Nanobody variants against a BrnT family toxin

The starting design was a 126-residue nanobody that sat across helix, strand and loop residues of its target, a BrnT family toxin from Alphaproteobacteria. All structures and effects of sequence changes described here were inferred by computation, and none was measured.

Target sequence: MDTPVDFEWDGGKAAANLAKHNVSFPFAAAVFLDPERVEFDASHDGDGEERRKAVGQIGPRLFTVVFTLRGDRVRLISARRSNRSEERRYGTC

Starting nanobody: EVQLVESGGGLVQPGGSLRLSCAASGRTSIMEVMAWYRQAPGKGRELVAGILSPDFLVYADSVKGRFTISRDNAKNTLYLQMNSLRPEDTAVYYCAAEVRLVRAEIEGAKLFQFYWGQGTLVTVSS

Predicted structure:
């Protein structure tokens, strides 16, 4: 019946993220192709839905993607260049 | 467990073409992400092309317009059509697949597991 869609996002949030961070969600999804990426919990109290971060390499740079799992899909919430703390977590793992 | 077997590598002249295949077997109910990587001698492994979903294909800048990635879901097979090959494309090409882990791991752990093939050598030389 269906071909699984591995990634999804809200179009408005994708546009806002691109405007704010100069990172498109289609580009940022490539973080999930980095086999050395680091993933960790990013939920806040009262969220109702668990959020996770992935820090991974796209080309020569590191990016951080916030996502949640919706059934079989990965829903992208935000994406940006990694900060120094996130870069250190990537290097230690 | 997933097993990946690459084929189609070989020696080709500059400007030539090759088509790589990667057959996936084992516990392969859904292969959400598949990709081709390559590693030239003395260099790190780099992404060549990936399929993140039917609508999202990624190519390294160095291969855009020359290489085409595709997947036959019925056969669980990934392809890489390589055209206009150049000597700098010489490398061992690896197929990779990423599957979702059945249950979430503890904080900081990956939700997905990568599997790698053994690689197939592509040599572009006159």
């Amino acid at each position: 019946m269906d071909t699984p869609v591995d990634f999804e996002w809200d179009g408005g949030k994708a546009a806002a993220n691109l405007a704010k961070h100069n990172v498109s969600f289609p580009f940022a999804a490539a973080v999930f192709l980095d086999p050395e990426r680091v993933e960790f919990d990013a939920s806040h109290d009262g969220d109702g839905e668990e959020r996770r971060k992935a820090v991974g390499q796209i080309g020569p740079r590191l990016f951080t993607v916030v996502f949640t799992l919706r059934g079989d899909r990965v829903r992208l919430i935000s994406a940006r260049r990694s900060n120094r703390s996130e870069e250190r977590r990537y290097g230690t793992c | 467990e997933v097993q990946l077997v690459e084929s189609g590598g070989g020696l080709v002249q500059p400007g030539g073409s090759l088509r790589l295949s990667c057959a996936a077997s084992g516990r392969t109910s859904i292969m959400e992400v598949m990709a081709w990587y390559r590693q030239a001698p003395g260099k790190g492994r780099e992404l060549v092309a990936g399929i993140l979903s039917p609508d999202f294909l990624v190519y390294a800048d160095s291969v855009k317009g020359r290489f085409t990635i595709s997947r036959d879901n019925a056969k669980n097979t990934l392809y890489l059509q390589m055209n206009s090959l150049r000597p700098e494309d010489t490398a061992v090409y690896y197929c990779a697949a990423e599957v979702r882990l059945v249950r979430a791991e503890i904080e900081g752990a990956k939700l997905f597991q990568f599997y790698w093939g053994q690689g197939t050598l592509v040599t572009v030389s006159s």

Numbering is sequential along each chain and follows no antibody scheme. Binder L47 in the framework and L52 and V58 in CDR2 gathered around L33 on a target helix, while framework Y37 hydrogen-bonded to that residue's backbone. Binder Y37, F114 and W116 lay against target P35 in the following loop. From CDR3, E98 formed a salt bridge with target R37, R100 reached target L69 and G71, L111 rested on target R52 and L69, and F112 met target F32 and V74. In CDR1, E32 sat near the like charge of target D6.

1. The first trial, R100->K/F112->Y, was predicted to bind worse than the starting design. Both positions lie in CDR3, where R100 had hydrogen-bonded to the backbone of target G71 and F112 had occupied a nonpolar patch. Lysine keeps the charge but loses the guanidinium group, and tyrosine adds a hydroxyl that may be costly to bury. The variant could not be placed reliably, and either replacement could have been responsible.

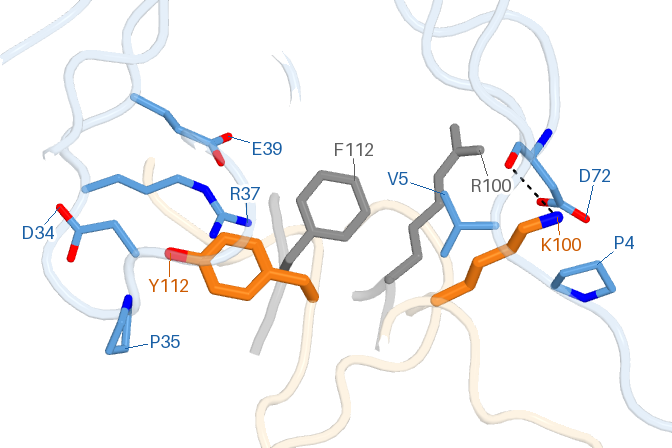
R100->K/F112->Y, with old side chains in gray, new ones in orange, and target residues including V5, R37, E39 and D72 in blue. Each close-up shows one of several predicted models, with close polar atoms joined by dashes; only those that persist from model to model count as bonds in the text.

2. L52->H/F114->I was predicted to be damaging relative to the start. In CDR2, L52 had touched target F7, A29 and L33, while F114 in CDR3 had covered target L33, D34 and P35. A polar histidine and a branched isoleucine may fit these largely nonpolar surfaces less well, though no dependable pose emerged to show it.

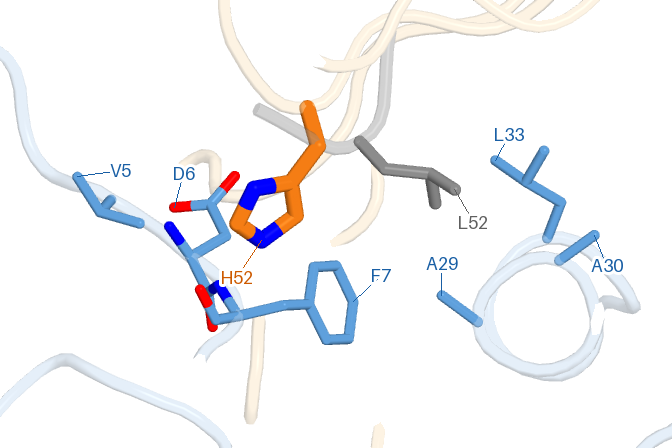
L52->H overlaid on the earlier pose, near target F7, A29, A30 and L33.

3. With E107->H/F114->W, predicted binding was worse than for the start. E107 in CDR3 had no consistent partner, whereas F114 lay against target L33 to P35. Crowding by the larger tryptophan was a plausible cause, but the variant's placement was uncertain and the histidine could not be excluded.

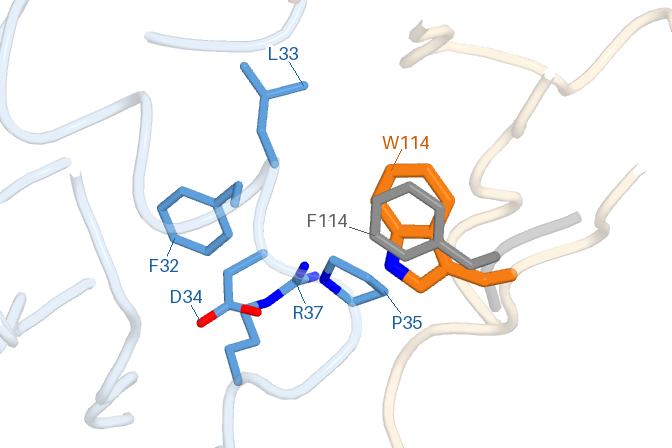
F114->W beside target L33, D34 and P35.

4. E107->R alone was predicted to be advantageous, and this variant became the current lead. Where the glutamate had made no lasting contact, the arginine just grazed target E50. So light a touch explained little by itself, but exchanging a negative charge for a positive one probably suited this acidic target loop.

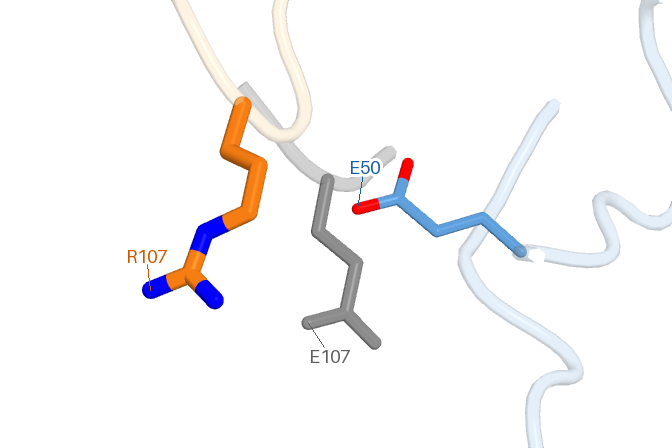
E107->R near target E50, with the old binder overlaid on the new pose.

5. L52->I/R100->E was predicted to bind far worse than the current lead. Isoleucine moves the branch point of a side chain that had fitted among target F7, A29 and L33. Glutamate cannot donate the hydrogen bond that R100 had given target G71, and it brings negative charge toward target D72. No reliable complex was obtained, and the two effects were not separated.

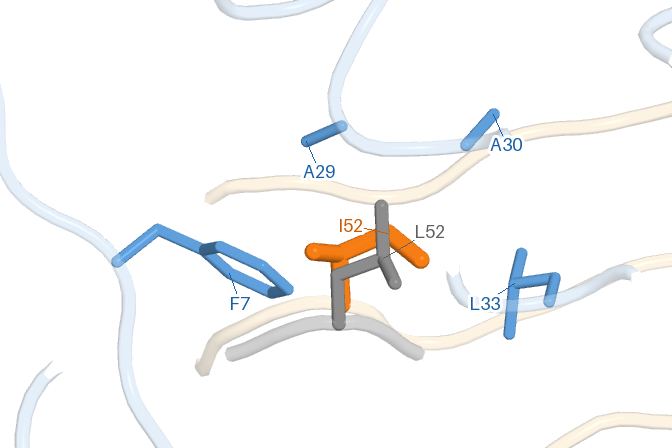
L52->I superimposed on the earlier pose, with target F7, A29, A30 and L33.

6. The CDR3 pair G108->S/F112->E was predicted to be severely damaging. G108 had only brushed target R52, but in the current lead F112 was nestled among target F32, E39, F67 and V74. A carboxylate in that mostly hydrophobic site, next to another acid, seemed the likelier problem, although the new contacts could not be established.

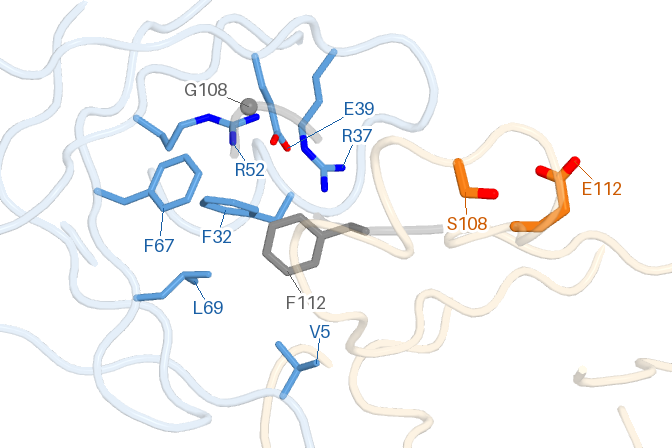
G108->S/F112->E laid over the earlier pose, with target F32, E39, R52 and F67.

7. Shortening a CDR3 side chain by E98->D made predicted binding far worse. The glutamate had formed a salt bridge with target R37, and the aspartate variant had no trustworthy pose. Keeping the charge was therefore insufficient. The shorter side chain may have held its carboxylate too far from that arginine and too near nonpolar surface.

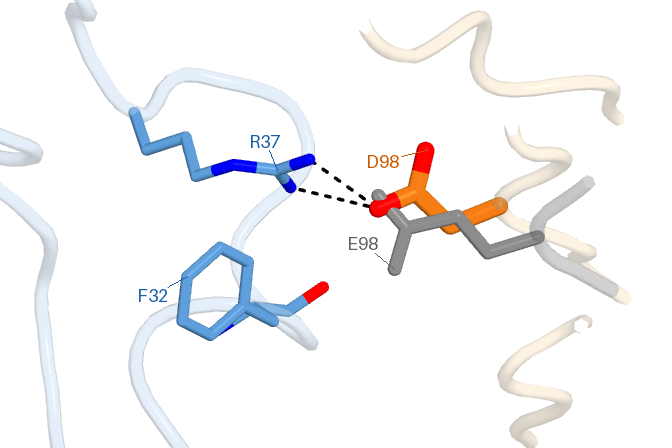
E98->D with target F32 and R37.

8. F114->L, also a single replacement, was predicted to be strongly damaging. The phenylalanine had spanned target L33, D34 and P35, where the helix gives way to a loop. Leucine is hydrophobic too, so reach or shape probably mattered, but its placement was too uncertain to interpret.

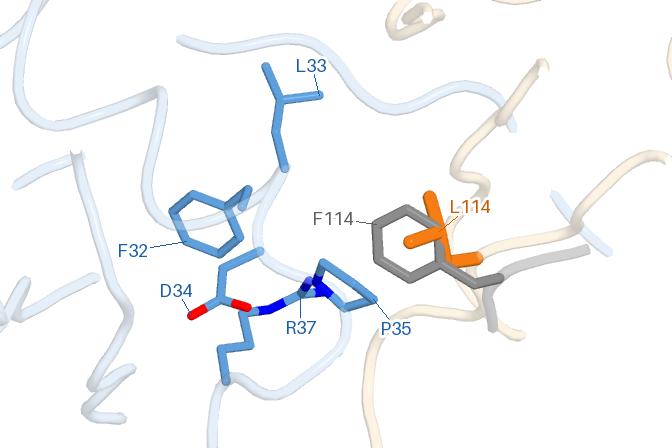
F114->L alongside target F32, L33, D34 and P35.

9. The F112->R variant was predicted to bind much worse. It gave up the ring that had contacted target F32, E39, F67 and V74, and it found no well-defined position on the target. Any attraction to target E39 apparently failed to repay the cost of putting a charge among hydrophobic side chains.

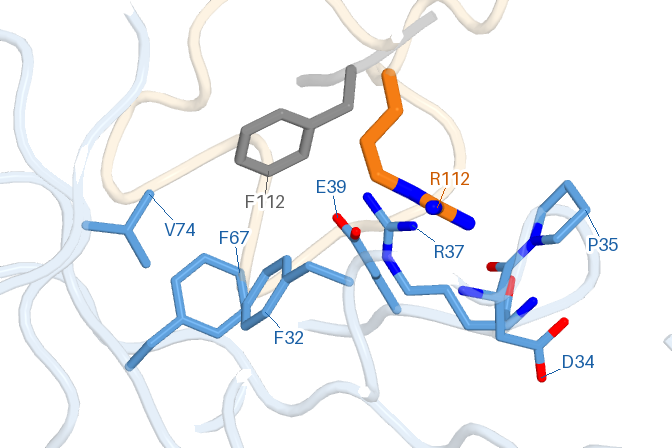
F112->R overlaid on the earlier pose, among target F32, E39, F67 and V74.

10. For S29->T/R100->Y, the predicted damage was large. S29 in CDR1 had no regular contact, while R100 had lain along target L69 and bonded to the backbone of target G71. A rigid ring may follow that surface less easily than a flexible chain, though there was no credible pose and the threonine was not tested separately.

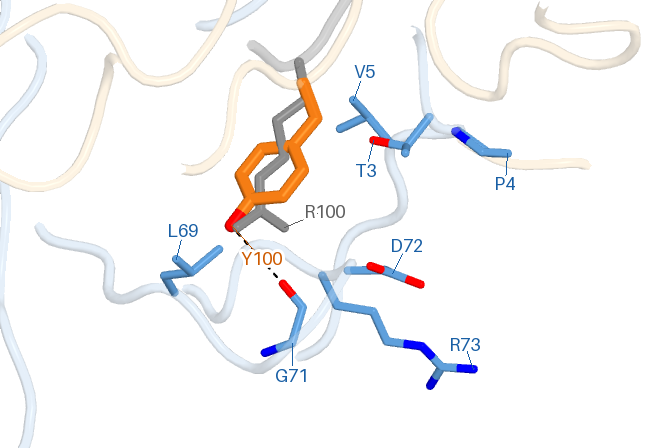
R100->Y near target T3, L69, G71 and D72.

11. E32->L/A109->G was predicted to be tolerated, with about the same result as the current lead, and was not carried forward. In CDR1, E32 had touched target P4 and V5, whereas leucine reached target V5, F7, F32 and V74. Binder M31 gained a backbone hydrogen bond with target V5, and binder V33 met target F7. Position 109 in CDR3 kept its bond to target R52, made through the binder's backbone. The added contacts brought no evident benefit.

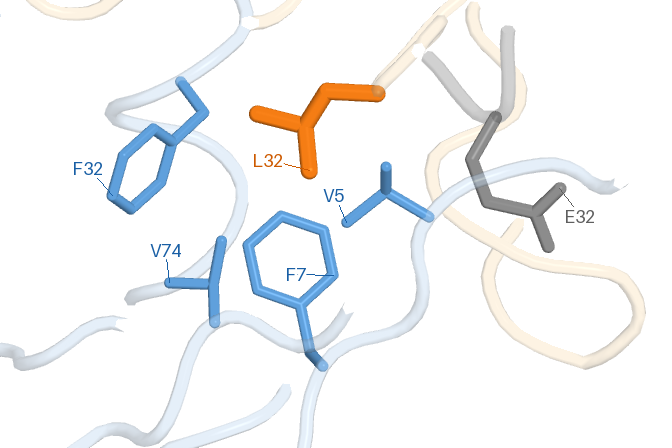
E32->L with target V5, F7, F32 and V74, the old binder superimposed on the new pose.

12. F56->N/V102->P was predicted to bind far better, and both replacements joined R107 in the current lead. In CDR2, F56 had rested on target P26 and A29; asparagine stayed against that proline and hydrogen-bonded to its backbone. In CDR3, V102 had lacked a stable partner, whereas the new proline met target M1. Binder V33, L52 and E98 also gained contacts with target F7, A30 and V5, respectively. The new hydrogen bond, a stiffer CDR3, or both may have produced the gain.

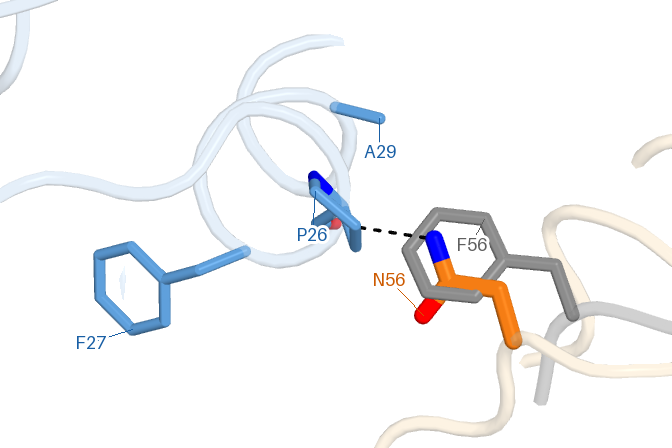
F56->N beside target P26, F27 and A29.

13. R100->T/A109->D was predicted to be highly damaging. In the current lead, R100 paired backbone to backbone with target T3, lay against target L69 and D72, and bonded to target G71, while A109 only skimmed target R52. Threonine may be too short to cover that stretch, and aspartate may have disturbed the loop. The variant's binding position remained unresolved.

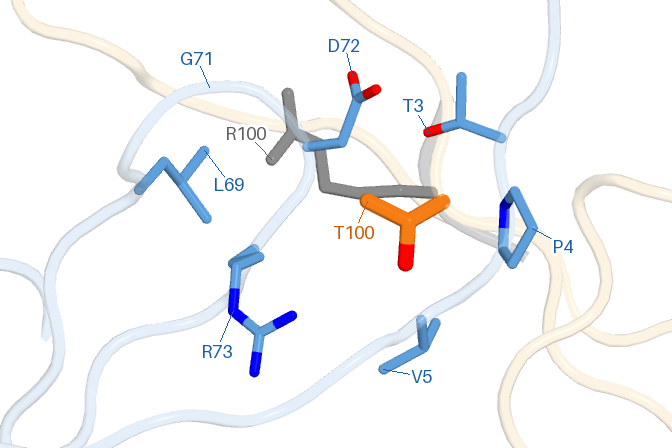
R100->T laid over the earlier pose, with target T3, L69, G71 and D72.

14. E32->I left predicted binding essentially unchanged and was not kept. Its contact shifted from target P4 to target D6. Binder V33 exchanged target V5 for L33, binder E98 lost target V5, and binder V99 lost target D2. As in trial 11, a hydrophobic residue here rearranged contacts near the target's N-terminus without a net advantage.

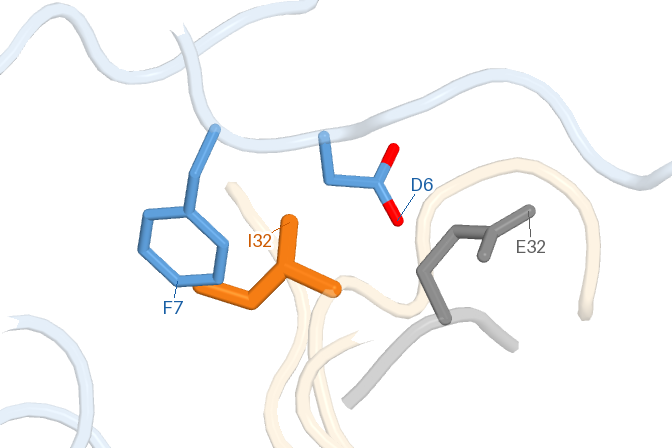
E32->I near target D6 and F7, with the old binder overlaid on the new pose.

15. Much worse binding was predicted for E98->W/F112->N. E98 had touched target V5 and paired with target R37, and F112 had been surrounded by target V5, F32, E39, F67 and V74. Tryptophan may have crowded one site while the small, polar asparagine underfilled the other, but no convincing pose was available to check either idea.

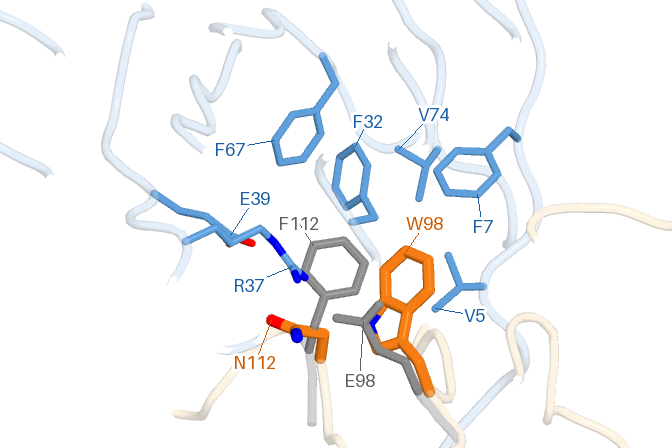
E98->W/F112->N superimposed on the earlier pose, with target V5, F32, R37, F67 and V74.

16. E98->L/V99->L was predicted to be advantageous, and both replacements entered the current lead. L98 gave up the salt bridge to target R37 but kept target V5 and added target F32, while L99 touched target D2 as valine had. Binder R103 gained a salt bridge with target E50, although binder V33 lost target F7 and binder F114 lost target D34. The charge at position 98 was thus dispensable in this setting. Together with trial 7, this suggested that nonpolar fit mattered there, though L99 may have shared the credit.

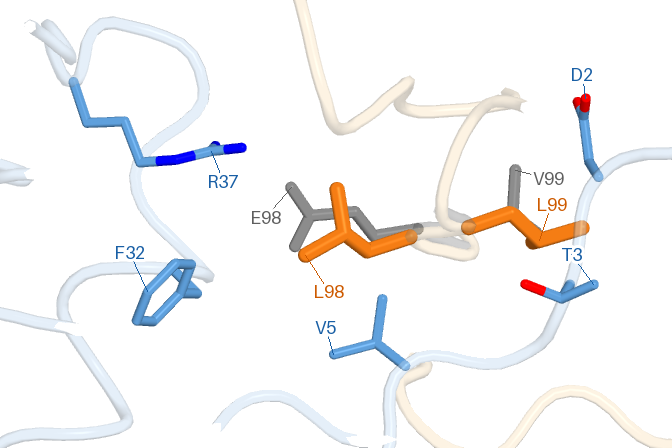
E98->L/V99->L with target D2, V5, F32 and R37.

17. R100->L/F114->M was predicted to be tolerated without improving on the current lead, which was retained. L100 preserved the backbone pairing with target T3 and the contacts with target L69 and D72, but not the bond to target G71. M114 kept target P35 and released target L33. Binder V58 also lost target L33, and binder R107 lost its packing and salt bridge with target D41. Neither original residue was indispensable here, perhaps because leucine mimicked arginine's aliphatic stem and flexible methionine covered part of the ring's site.

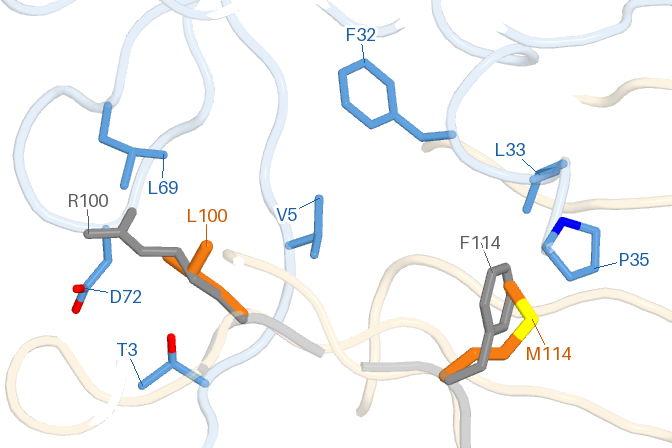
R100->L/F114->M with target T3, L33, P35, L69 and D72.

18. The L52->F/L111->V variant was predicted to bind far worse. L52 had fitted against target A29, A30 and L33, and L111 against target R52, F67 and L69 on the strands. The nanobody now adopted a different pose, with F52 on target F27, A30 and I58, and V111 only glancing off target F7, E8 and R73. Extra bulk at the helix or lost reach at the strands could have disfavored the earlier arrangement.

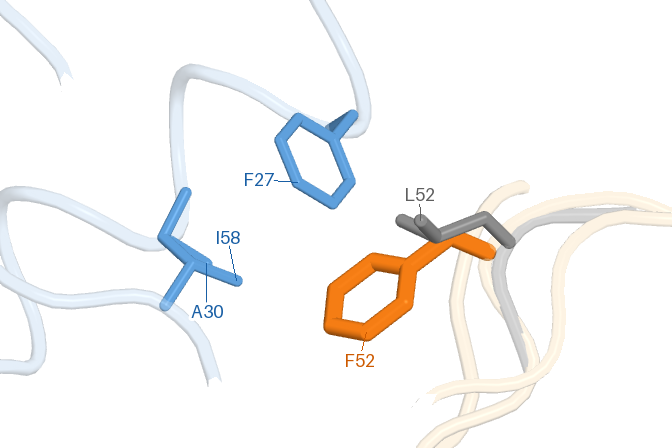
L52->F with target F27, A30 and I58, the old binder laid over the new pose.

19. R103->N/L111->Q was predicted to be very damaging. In CDR3, R103 had paired with target E50 and leaned on target L69, a residue also covered by binder L111. The pose changed, leaving N103 without a consistent partner and Q111 against target R73. Loss of the salt bridge and a polar amide in place of leucine may both have contributed.

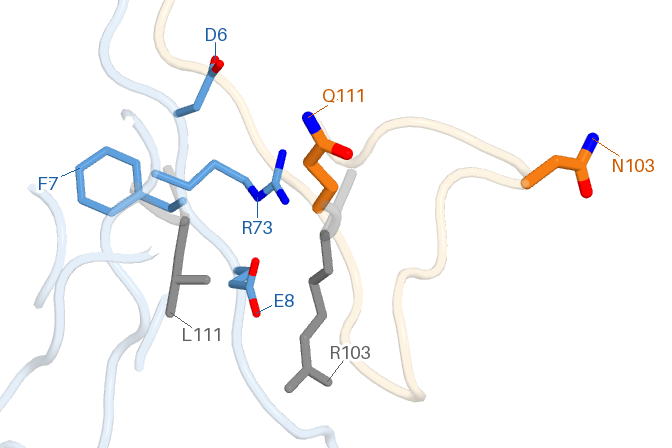
R103->N/L111->Q with target D6, F7, E8 and R73, the old binder superimposed on the new pose.

The best design overall came from trial 16 and carried F56->N/E98->L/V99->L/V102->P/E107->R. It was predicted to bind far better than the start, and its interface was modelled with confidence.

Final nanobody: EVQLVESGGGLVQPGGSLRLSCAASGRTSIMEVMAWYRQAPGKGRELVAGILSPDNLVYADSVKGRFTISRDNAKNTLYLQMNSLRPEDTAVYYCAALLRLPRAEIRGAKLFQFYWGQGTLVTVSS

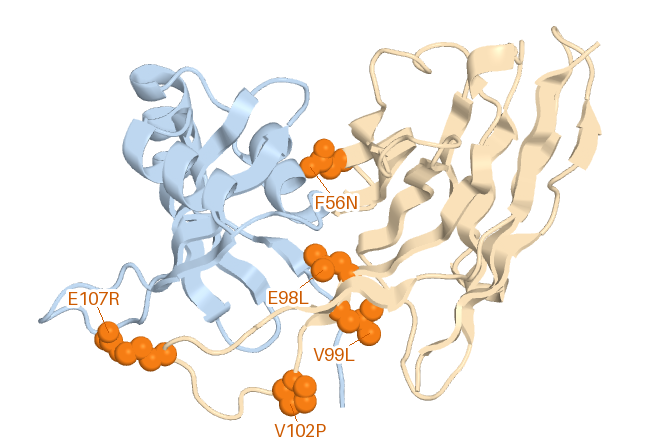
The whole final complex, with the target in pale blue, the binder in pale orange, and side chains that differ from the start as orange spheres.

For this target, the predictions favored a closely fitted hydrophobic center. Binder F112 filled the patch around target F32, F67 and V74, with L98 on target V5 and F32 and L111 on the strands. Binder Y37, L47, L52, V58, F114 and W116 covered target L33 and P35. Around this center, the favored design combined a hydrogen-bonding asparagine at 56 with proline at 102, and placed arginines at 103 and 107 opposite target E50 and D41. Binder position 100 accepted arginine or, alongside M114, leucine, while position 32 tolerated acidic or aliphatic side chains.

The clearest things to avoid, each predicted to be damaging alone, were arginine at binder position 112, aspartate at 98 and leucine at 114. Paired replacements argued less directly against other polar residues at 112, departures from leucine at 52 and 111, and lysine, glutamate, tyrosine or threonine at 100. Preserving charge or hydrophobicity was not enough at the center of this interface, where the predictions also favored particular side-chain lengths and shapes.